# Designing a minibinder for a bacterial corrinoid adenosyltransferase

The target is a bacterial corrinoid adenosyltransferase.

Target sequence: MNSDKVKKGLVIVYTGEGKGKTSAALGGVLRAFGHGFKIKVFHFIKKDSGSGEQKVLRQLGIEVETLGKGFTWNSENIEDDIRLARNGWTKAANDILSGDYDLIVLDELNYVLDYAFLDSEMIIETLRKKPQNLHVIITGRGAPDNLVEFADLVTEMKMVKHPYHSMGLKAQKGVEY

Starting binder: MYRDWTADELFRRLEELRAARRELRKYRTEESREEILELYREMKRVARYLREVHGIEYEDDGR

In silico complex, binder last:
Amino acid sequence: MNSDKVKKGLVIVYTGEGKGKTSAALGGVLRAFGHGFKIKVFHFIKKDSGSGEQKVLRQLGIEVETLGKGFTWNSENIEDDIRLARNGWTKAANDILSGDYDLIVLDELNYVLDYAFLDSEMIIETLRKKPQNLHVIITGRGAPDNLVEFADLVTEMKMVKHPYHSMGLKAQKGVEY
Amino acid sequence: MYRDWTADELFRRLEELRAARRELRKYRTEESREEILELYREMKRVARYLREVHGIEYEDDGR
């Protein structure tokens, strides 16, 4: 046997103003699950809602953590939003460093960084310490430049046309949640 | 202040605030961070008026 068996876990970023970022990450989850990967999904913004994908992930026995219990535009207390984001990151960082997973998805983390609730350098420091074989997928609009430079794969989702902007449609079940 | 604004004016305000946030992120200072957080507070106020006056739920969906 003459191949190097050292695997490099990738840091993958899906960013941009267009739709598809979470769906791309879930495609990666599906592929990884089919190969027997131990997977955990963190949702930083989304509350536990019964979206179609959350239902399927739980039915498959994939660990899902919903960290934004009411990360809502109704609250005027920004300190609660910041505390929720920081607590969620502490949980995610512990799991990243644990060695227990083959793939971790940090859904909407870029969005939290875009609002400056968390420092992207702190995120990068943890990712530098991750187990070598752990893949991490990070989603959300507004990925900071230093995270983009750090990541192994970055895909920007460009918004070319959107039904809300062109037709006034609200998010539709089964397609957008 | 936003009470008499149309929904379209409120959405334009949100886009202005998002653009300002993107520009401030380029500086990466504590002062710019504090300004970004103030923009976030203002976005919450705009979203509240969209909901309360126009019946529109603003969702910044990153999926």

Every structure here, and every gain, loss or tie, is computed rather than measured.

## Design 1

The binder changes R to Q at positions 25 and 48, and R to K at 51. These arginines contact, respectively, the target's D114 and G142, its E76, and its N74. The modeled complex suggests that binding is about the same as for the incumbent, the starting design, which stays. Two salt bridges and two hydrogen bonds disappear, but the binder's R22 gains a bridge to the target's E17, which may help compensate.

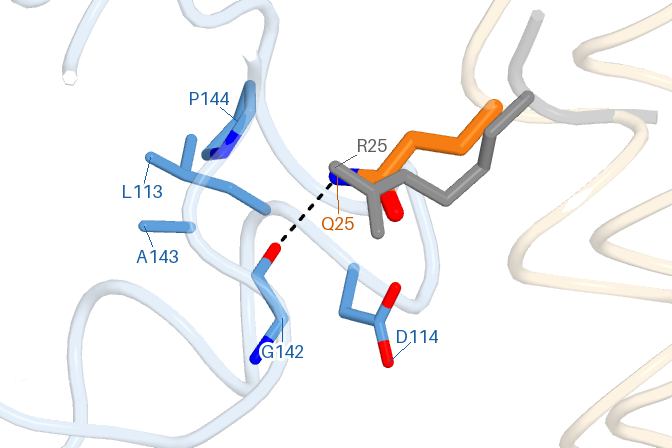
R to Q at position 25 near the target's D114 and G142, with the old side chain gray, the new one orange and target residues blue. Only one of the repeated predictions is pictured each time, with dashes for its possible hydrogen bonds; the text counts only contacts that most of the models share.

## Design 2

R becomes H at loop position 28, which rests on the target's N146, and R becomes Q at 63, which grazes its K19 and E108. Affinity is estimated to be close to the incumbent's, so neither change is kept. H28 finds no steady partner, while Q63 settles against the target's T22, probably an exchange of minor contacts.

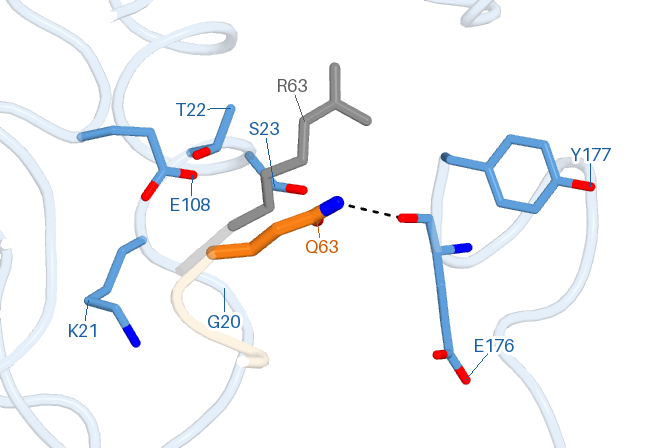
R to Q at position 63, with the target's K21, T22 and E108.

## Design 3

The changes are M to F at position 43, in helix 2, and D to E at 60, in the tail. M43 lies against the target's W73 and Y115; D60 touches its W73, Y111, Y115 and R141. The predicted outcome is a large improvement, making this the incumbent.

The binder shifts. F43 packs on W73, E60 retains Y111 and Y115, and the binder's E15 now pairs with R141. A phenyl ring plausibly suits this aromatic patch, but neither change can be credited alone.

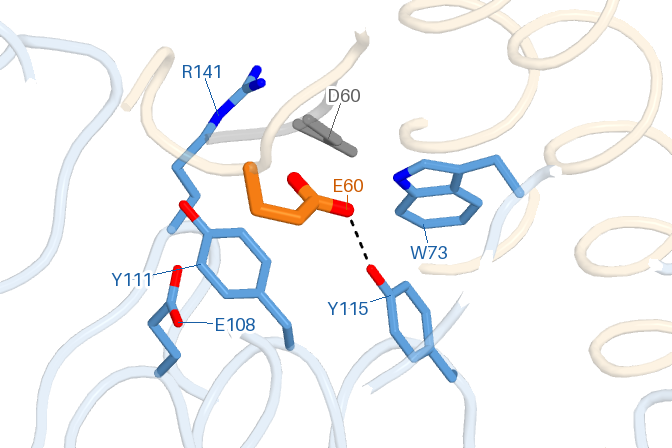
D to E at position 60, with the target's Y111, Y115 and R141.

## Design 4

In helix 1, E becomes D at position 15 and R becomes A at 25. E15 forms a salt bridge with the target's R141; R25 forms one with its D114 and also contacts G142 and P144. The model suggests much looser binding, and the incumbent stays. Neither shorter side chain holds a steady contact. In this pose, losing both anchors together may leave the helix poorly attached.

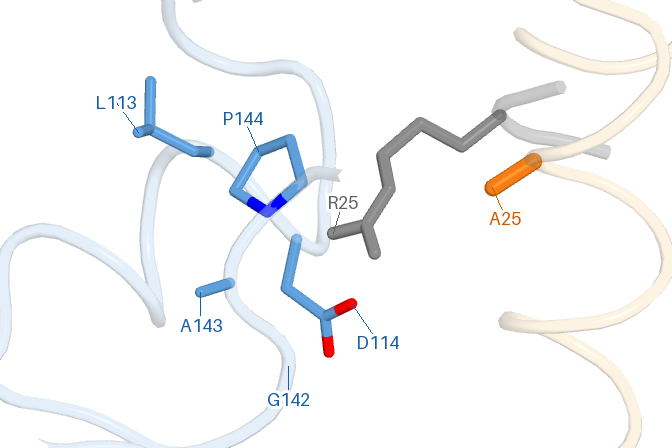
R to A at position 25, with the target's D114, G142 and P144.

## Design 5

E becomes R at position 15, the partner of the target's R141, and L becomes M at 37, which packs on its I78 and F117. Estimated affinity is far below the incumbent's, and both changes are dropped. M37 keeps those partners, whereas R15 only brushes the target's H165. Charge reversal is the likelier cause, since arginine cannot pair with R141 as an acid does.

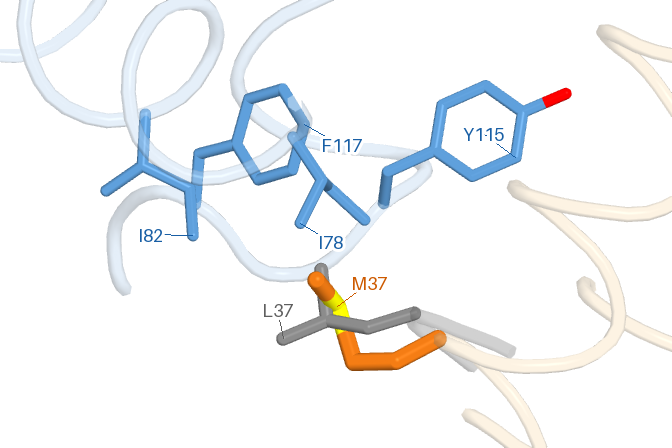
L to M at position 37, with the target's I78 and F117.

## Design 6

R becomes A at positions 21 and 25, and E returns to D at 60. Both arginines form salt bridges with the target's D114, while E60 contacts its Y111 and Y115. The predicted outcome is an improvement, and this becomes the incumbent.

A21 still packs on Y115, and A25 makes only glancing contact. D60 now forms salt bridges with the target's K21 and R141 and backbone hydrogen bonds with E108 and R141. Smaller side chains may let the helix and tail settle differently, though their contributions cannot be separated.

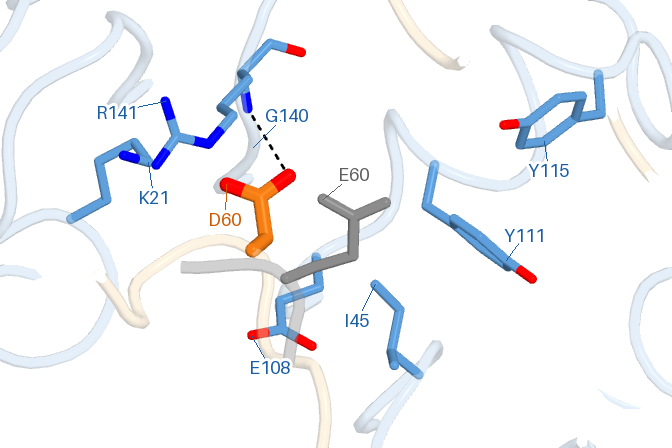
E to D at position 60, with the target's K21, E108, G140 and R141.

## Design 7

The changes are M to H at position 1, T to S at 6 and E to D at 15. Only E15 has steady contacts, pairing with the target's R141 near its E17. The modeled complex suggests essentially unchanged binding, so the incumbent remains. H1 and S6 stay clear of the target, and D15 preserves the salt bridge. In this pose, either acid apparently reaches.

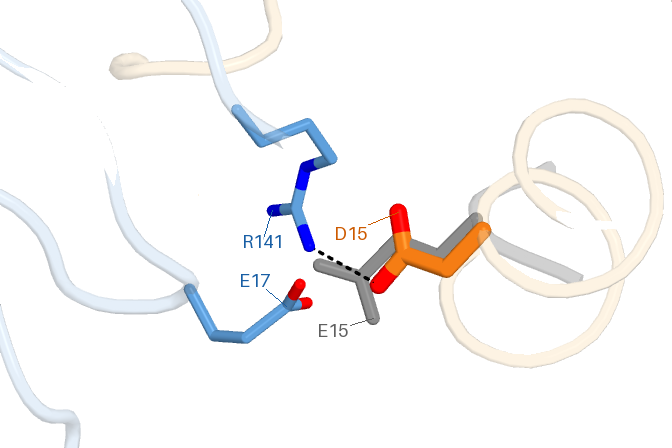
E to D at position 15, with the target's E17 and R141.

## Design 8

D becomes A at position 8, Y becomes N at 40, and D becomes N at 60. D8 touches the target's Y164, and D60 pairs with its K21 and R141. Y40 sits among its I78, Y111, Y115 and F117 and hydrogen-bonds to D81. Affinity is estimated to be far lower, and the incumbent stands.

The model cannot place this binder reliably, so its contacts are unknown. Losing a well-packed ring and neutralizing the tail's aspartate are both plausible causes.

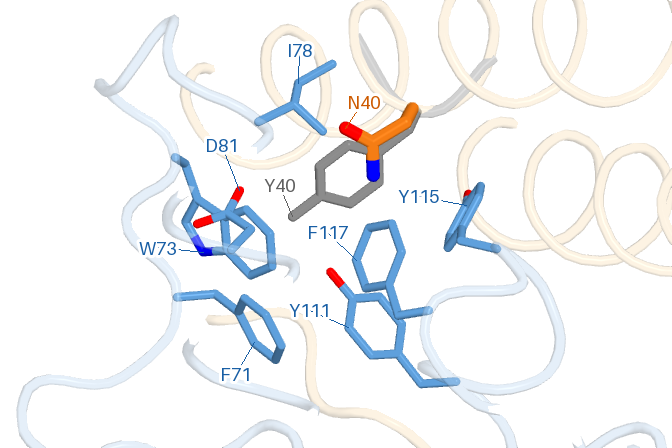
Y to N at position 40, laid onto the earlier design's pose, with the target's I78, D81, Y115 and F117.

## Design 9

E becomes D at position 15, opposite the target's R141. In helix 2, E becomes R at 35 and V becomes N at 53, neither site having a steady target contact. The predicted outcome is better engagement, and this design takes over as incumbent.

D15 keeps the salt bridge, while R35 and N53 gain no partners. The contacts do not explain the improvement. Since D15 came with no gain in design 7, the other changes may act indirectly.

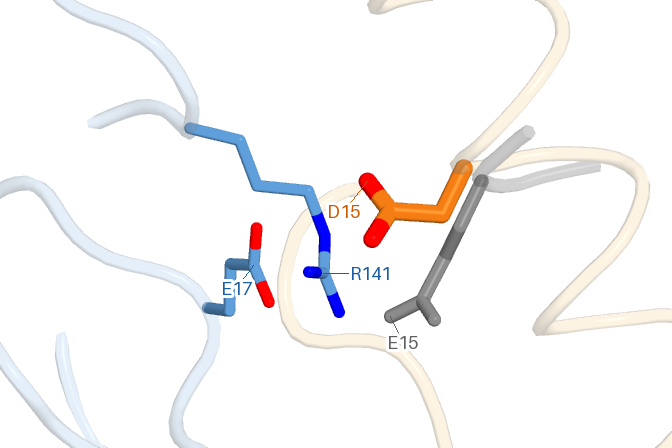
E to D at position 15, beside the target's E17 and R141.

## Design 10

The changes are L to A at position 37, E to Y at 57 and R to K at 63. L37 now barely reaches the target's I78, E57 pairs with its K47, and R63 skims the region around its H162. The model suggests much weaker binding, so the incumbent stays.

The pose shifts, with Y57 on the target's A171 and K63 on its E53 and Y177. These new tail contacts may be poor substitutes for the K47 salt bridge.

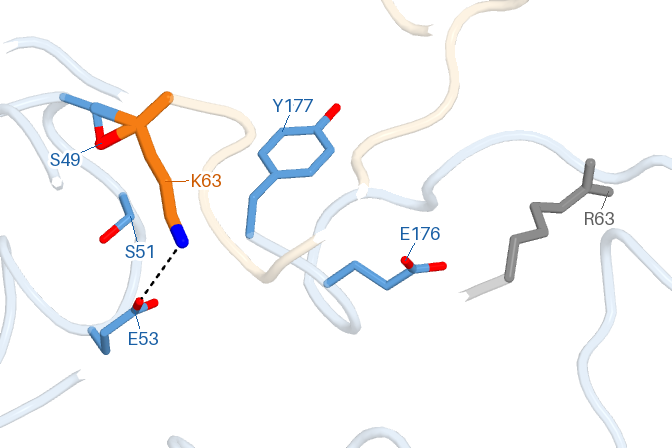
R to K at position 63, with the old binder laid onto the new pose near the target's E53 and Y177.

## Design 11

R becomes Q at position 22, and D becomes N at 61. R22 engages the target's D114 and G142, while D61 pairs with its K21 and hydrogen-bonds to the backbone of G20 and K21. Estimated affinity falls far below the incumbent's, and neither change is kept.

In a shifted pose, Q22 holds only G142, and N61 merely brushes the target's K19. Both amides remain polar, so the missing charges probably matter.

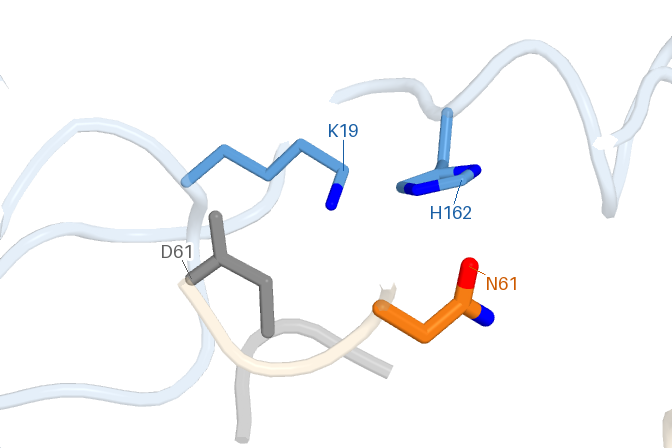
D to N at position 61, with the old binder laid onto the new pose near the target's K19 and H162.

## Design 12

T becomes S at position 6, R becomes A at 12, and R becomes K at 51. T6 has no steady contact, R12 grazes the target's H165, and R51 rests on its W73. The predicted outcome is a loss, leaving the incumbent in place. S6 and A12 have no partners, and K51 moves to the target's T72. The binder's E57 and Y58 also lose some packing, but no clear cause emerges.

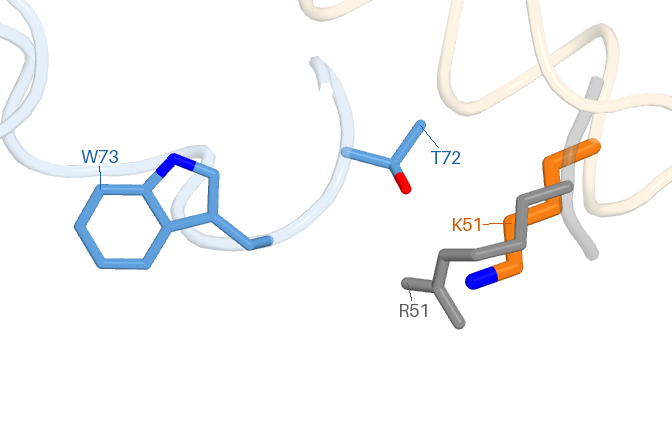
R to K at position 51, with the target's T72 and W73.

## Design 13

E becomes Q at position 34, which has no steady contact, and R becomes K at 51, against the target's W73. The modeled complex suggests little change in binding, and the incumbent remains. Q34 stays free, while K51 lies on the target's T72 near its like-charged K47. Lysine seems tolerable here, hinting that design 12's loss involves its other changes.

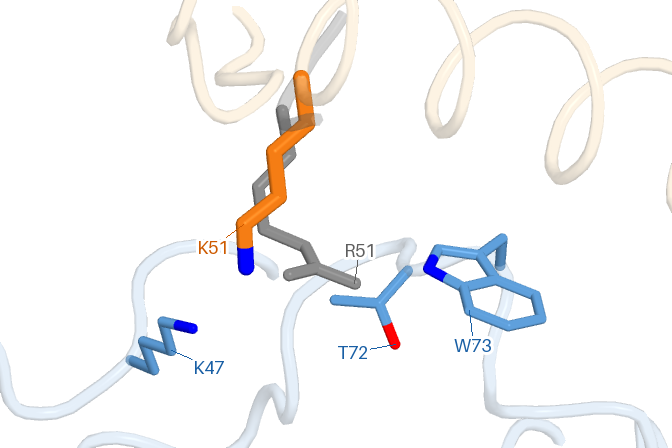
R to K at position 51, with the target's K47, T72 and W73.

## Design 14

The changes are R to Q at position 22, K to T at 44 and R to F at 51. R22 pairs with the target's D114, K44 pairs with its D81 and contacts N74 and S75, and R51 touches its W73. Affinity is estimated to be much lower, so the incumbent holds.

Q22 and T44 retain some packing but lose their salt bridges and hydrogen bonds, and F51 has no steady partner. As in design 11, lost charge pairing is a likely cost.

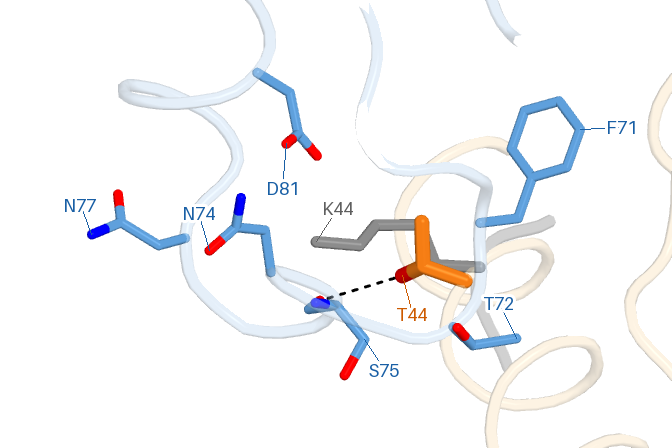
K to T at position 44, with the target's N74, S75 and D81.

## Design 15

E becomes R at position 38, which has no steady contact, and R becomes K at 51, on the target's W73. The predicted outcome is about even, and neither change is kept. R38 gains no partner, and K51 leaves W73 to sit near the target's K47. Arginine's contact with W73 again appears dispensable.

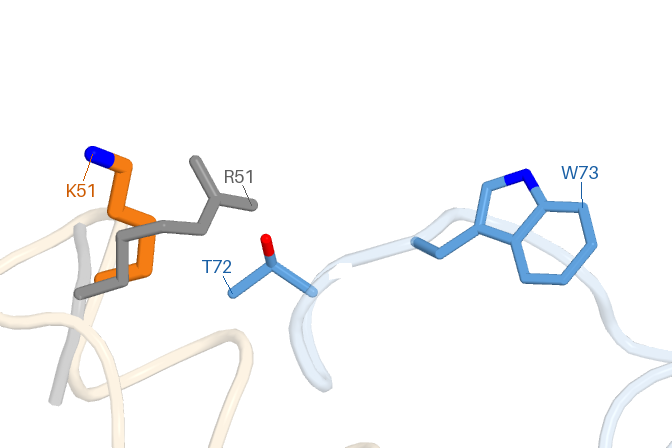
R to K at position 51, beside the target's T72 and W73.

## Design 16

Y becomes K at position 40, G becomes R at 55, and Y becomes N at 58. Y40 nestles among the target's F71, I78, D81, Y115 and F117, and Y58 packs on its I45 and F71. G55 has no steady contact. The model suggests far looser binding, and the incumbent stays.

No reliable placement emerges. Removing two rings from largely nonpolar surroundings is a plausible cause, though replacing glycine could also strain the loop.

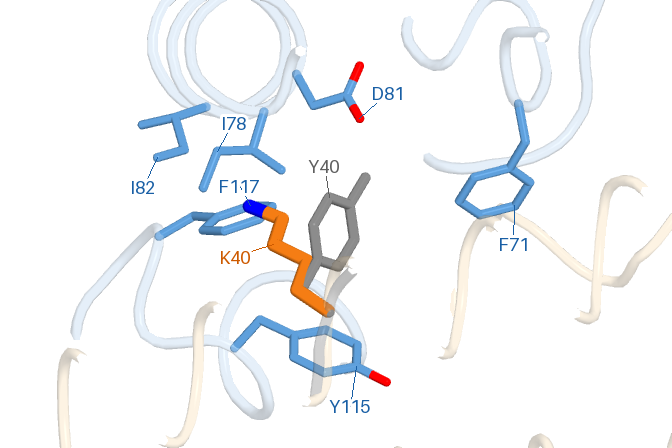
Y to K at position 40, laid onto the earlier design's pose, with the target's F71, I78, D81, Y115 and F117.

## The resulting binder

Design 9 is the best overall, predicted to bind far better than the start. It carries E to D at position 15, R to A at 21 and 25, E to R at 35, M to F at 43 and V to N at 53.

Final binder: MYRDWTADELFRRLDELRAAARELAKYRTEESRERILELYREFKRVARYLRENHGIEYEDDGR

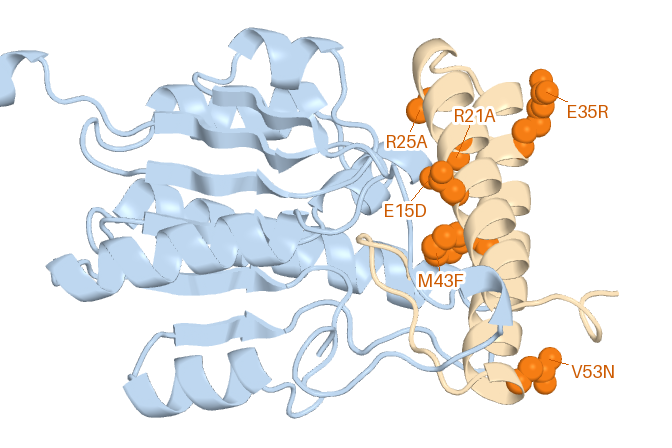
The final complex, with the target pale blue, the binder pale orange and side chains that differ from the start as orange spheres.

## What this target wants

The predictions favor aromatic side chains at binder positions 40, 43 and 58, covering the target's I45, F71, I78, Y115 and F117. Around them, they favor matched charges: an acid at 15 for the target's R141, arginine at 22 for D114, lysine at 44 for D81, and glutamate at 57 for K47. Aspartates at 60 and 61 seat the tail by the target's R141 and its K19 to K21 stretch. Alanine suffices at binder positions 21 and 25 in the final pose, and 51 accepts arginine or lysine.

The predictions argue against replacing the tyrosines with nonaromatic polar residues, reversing the charge at 15, or neutralizing the paired charges. Because changes always came in groups, each preference remains an inference.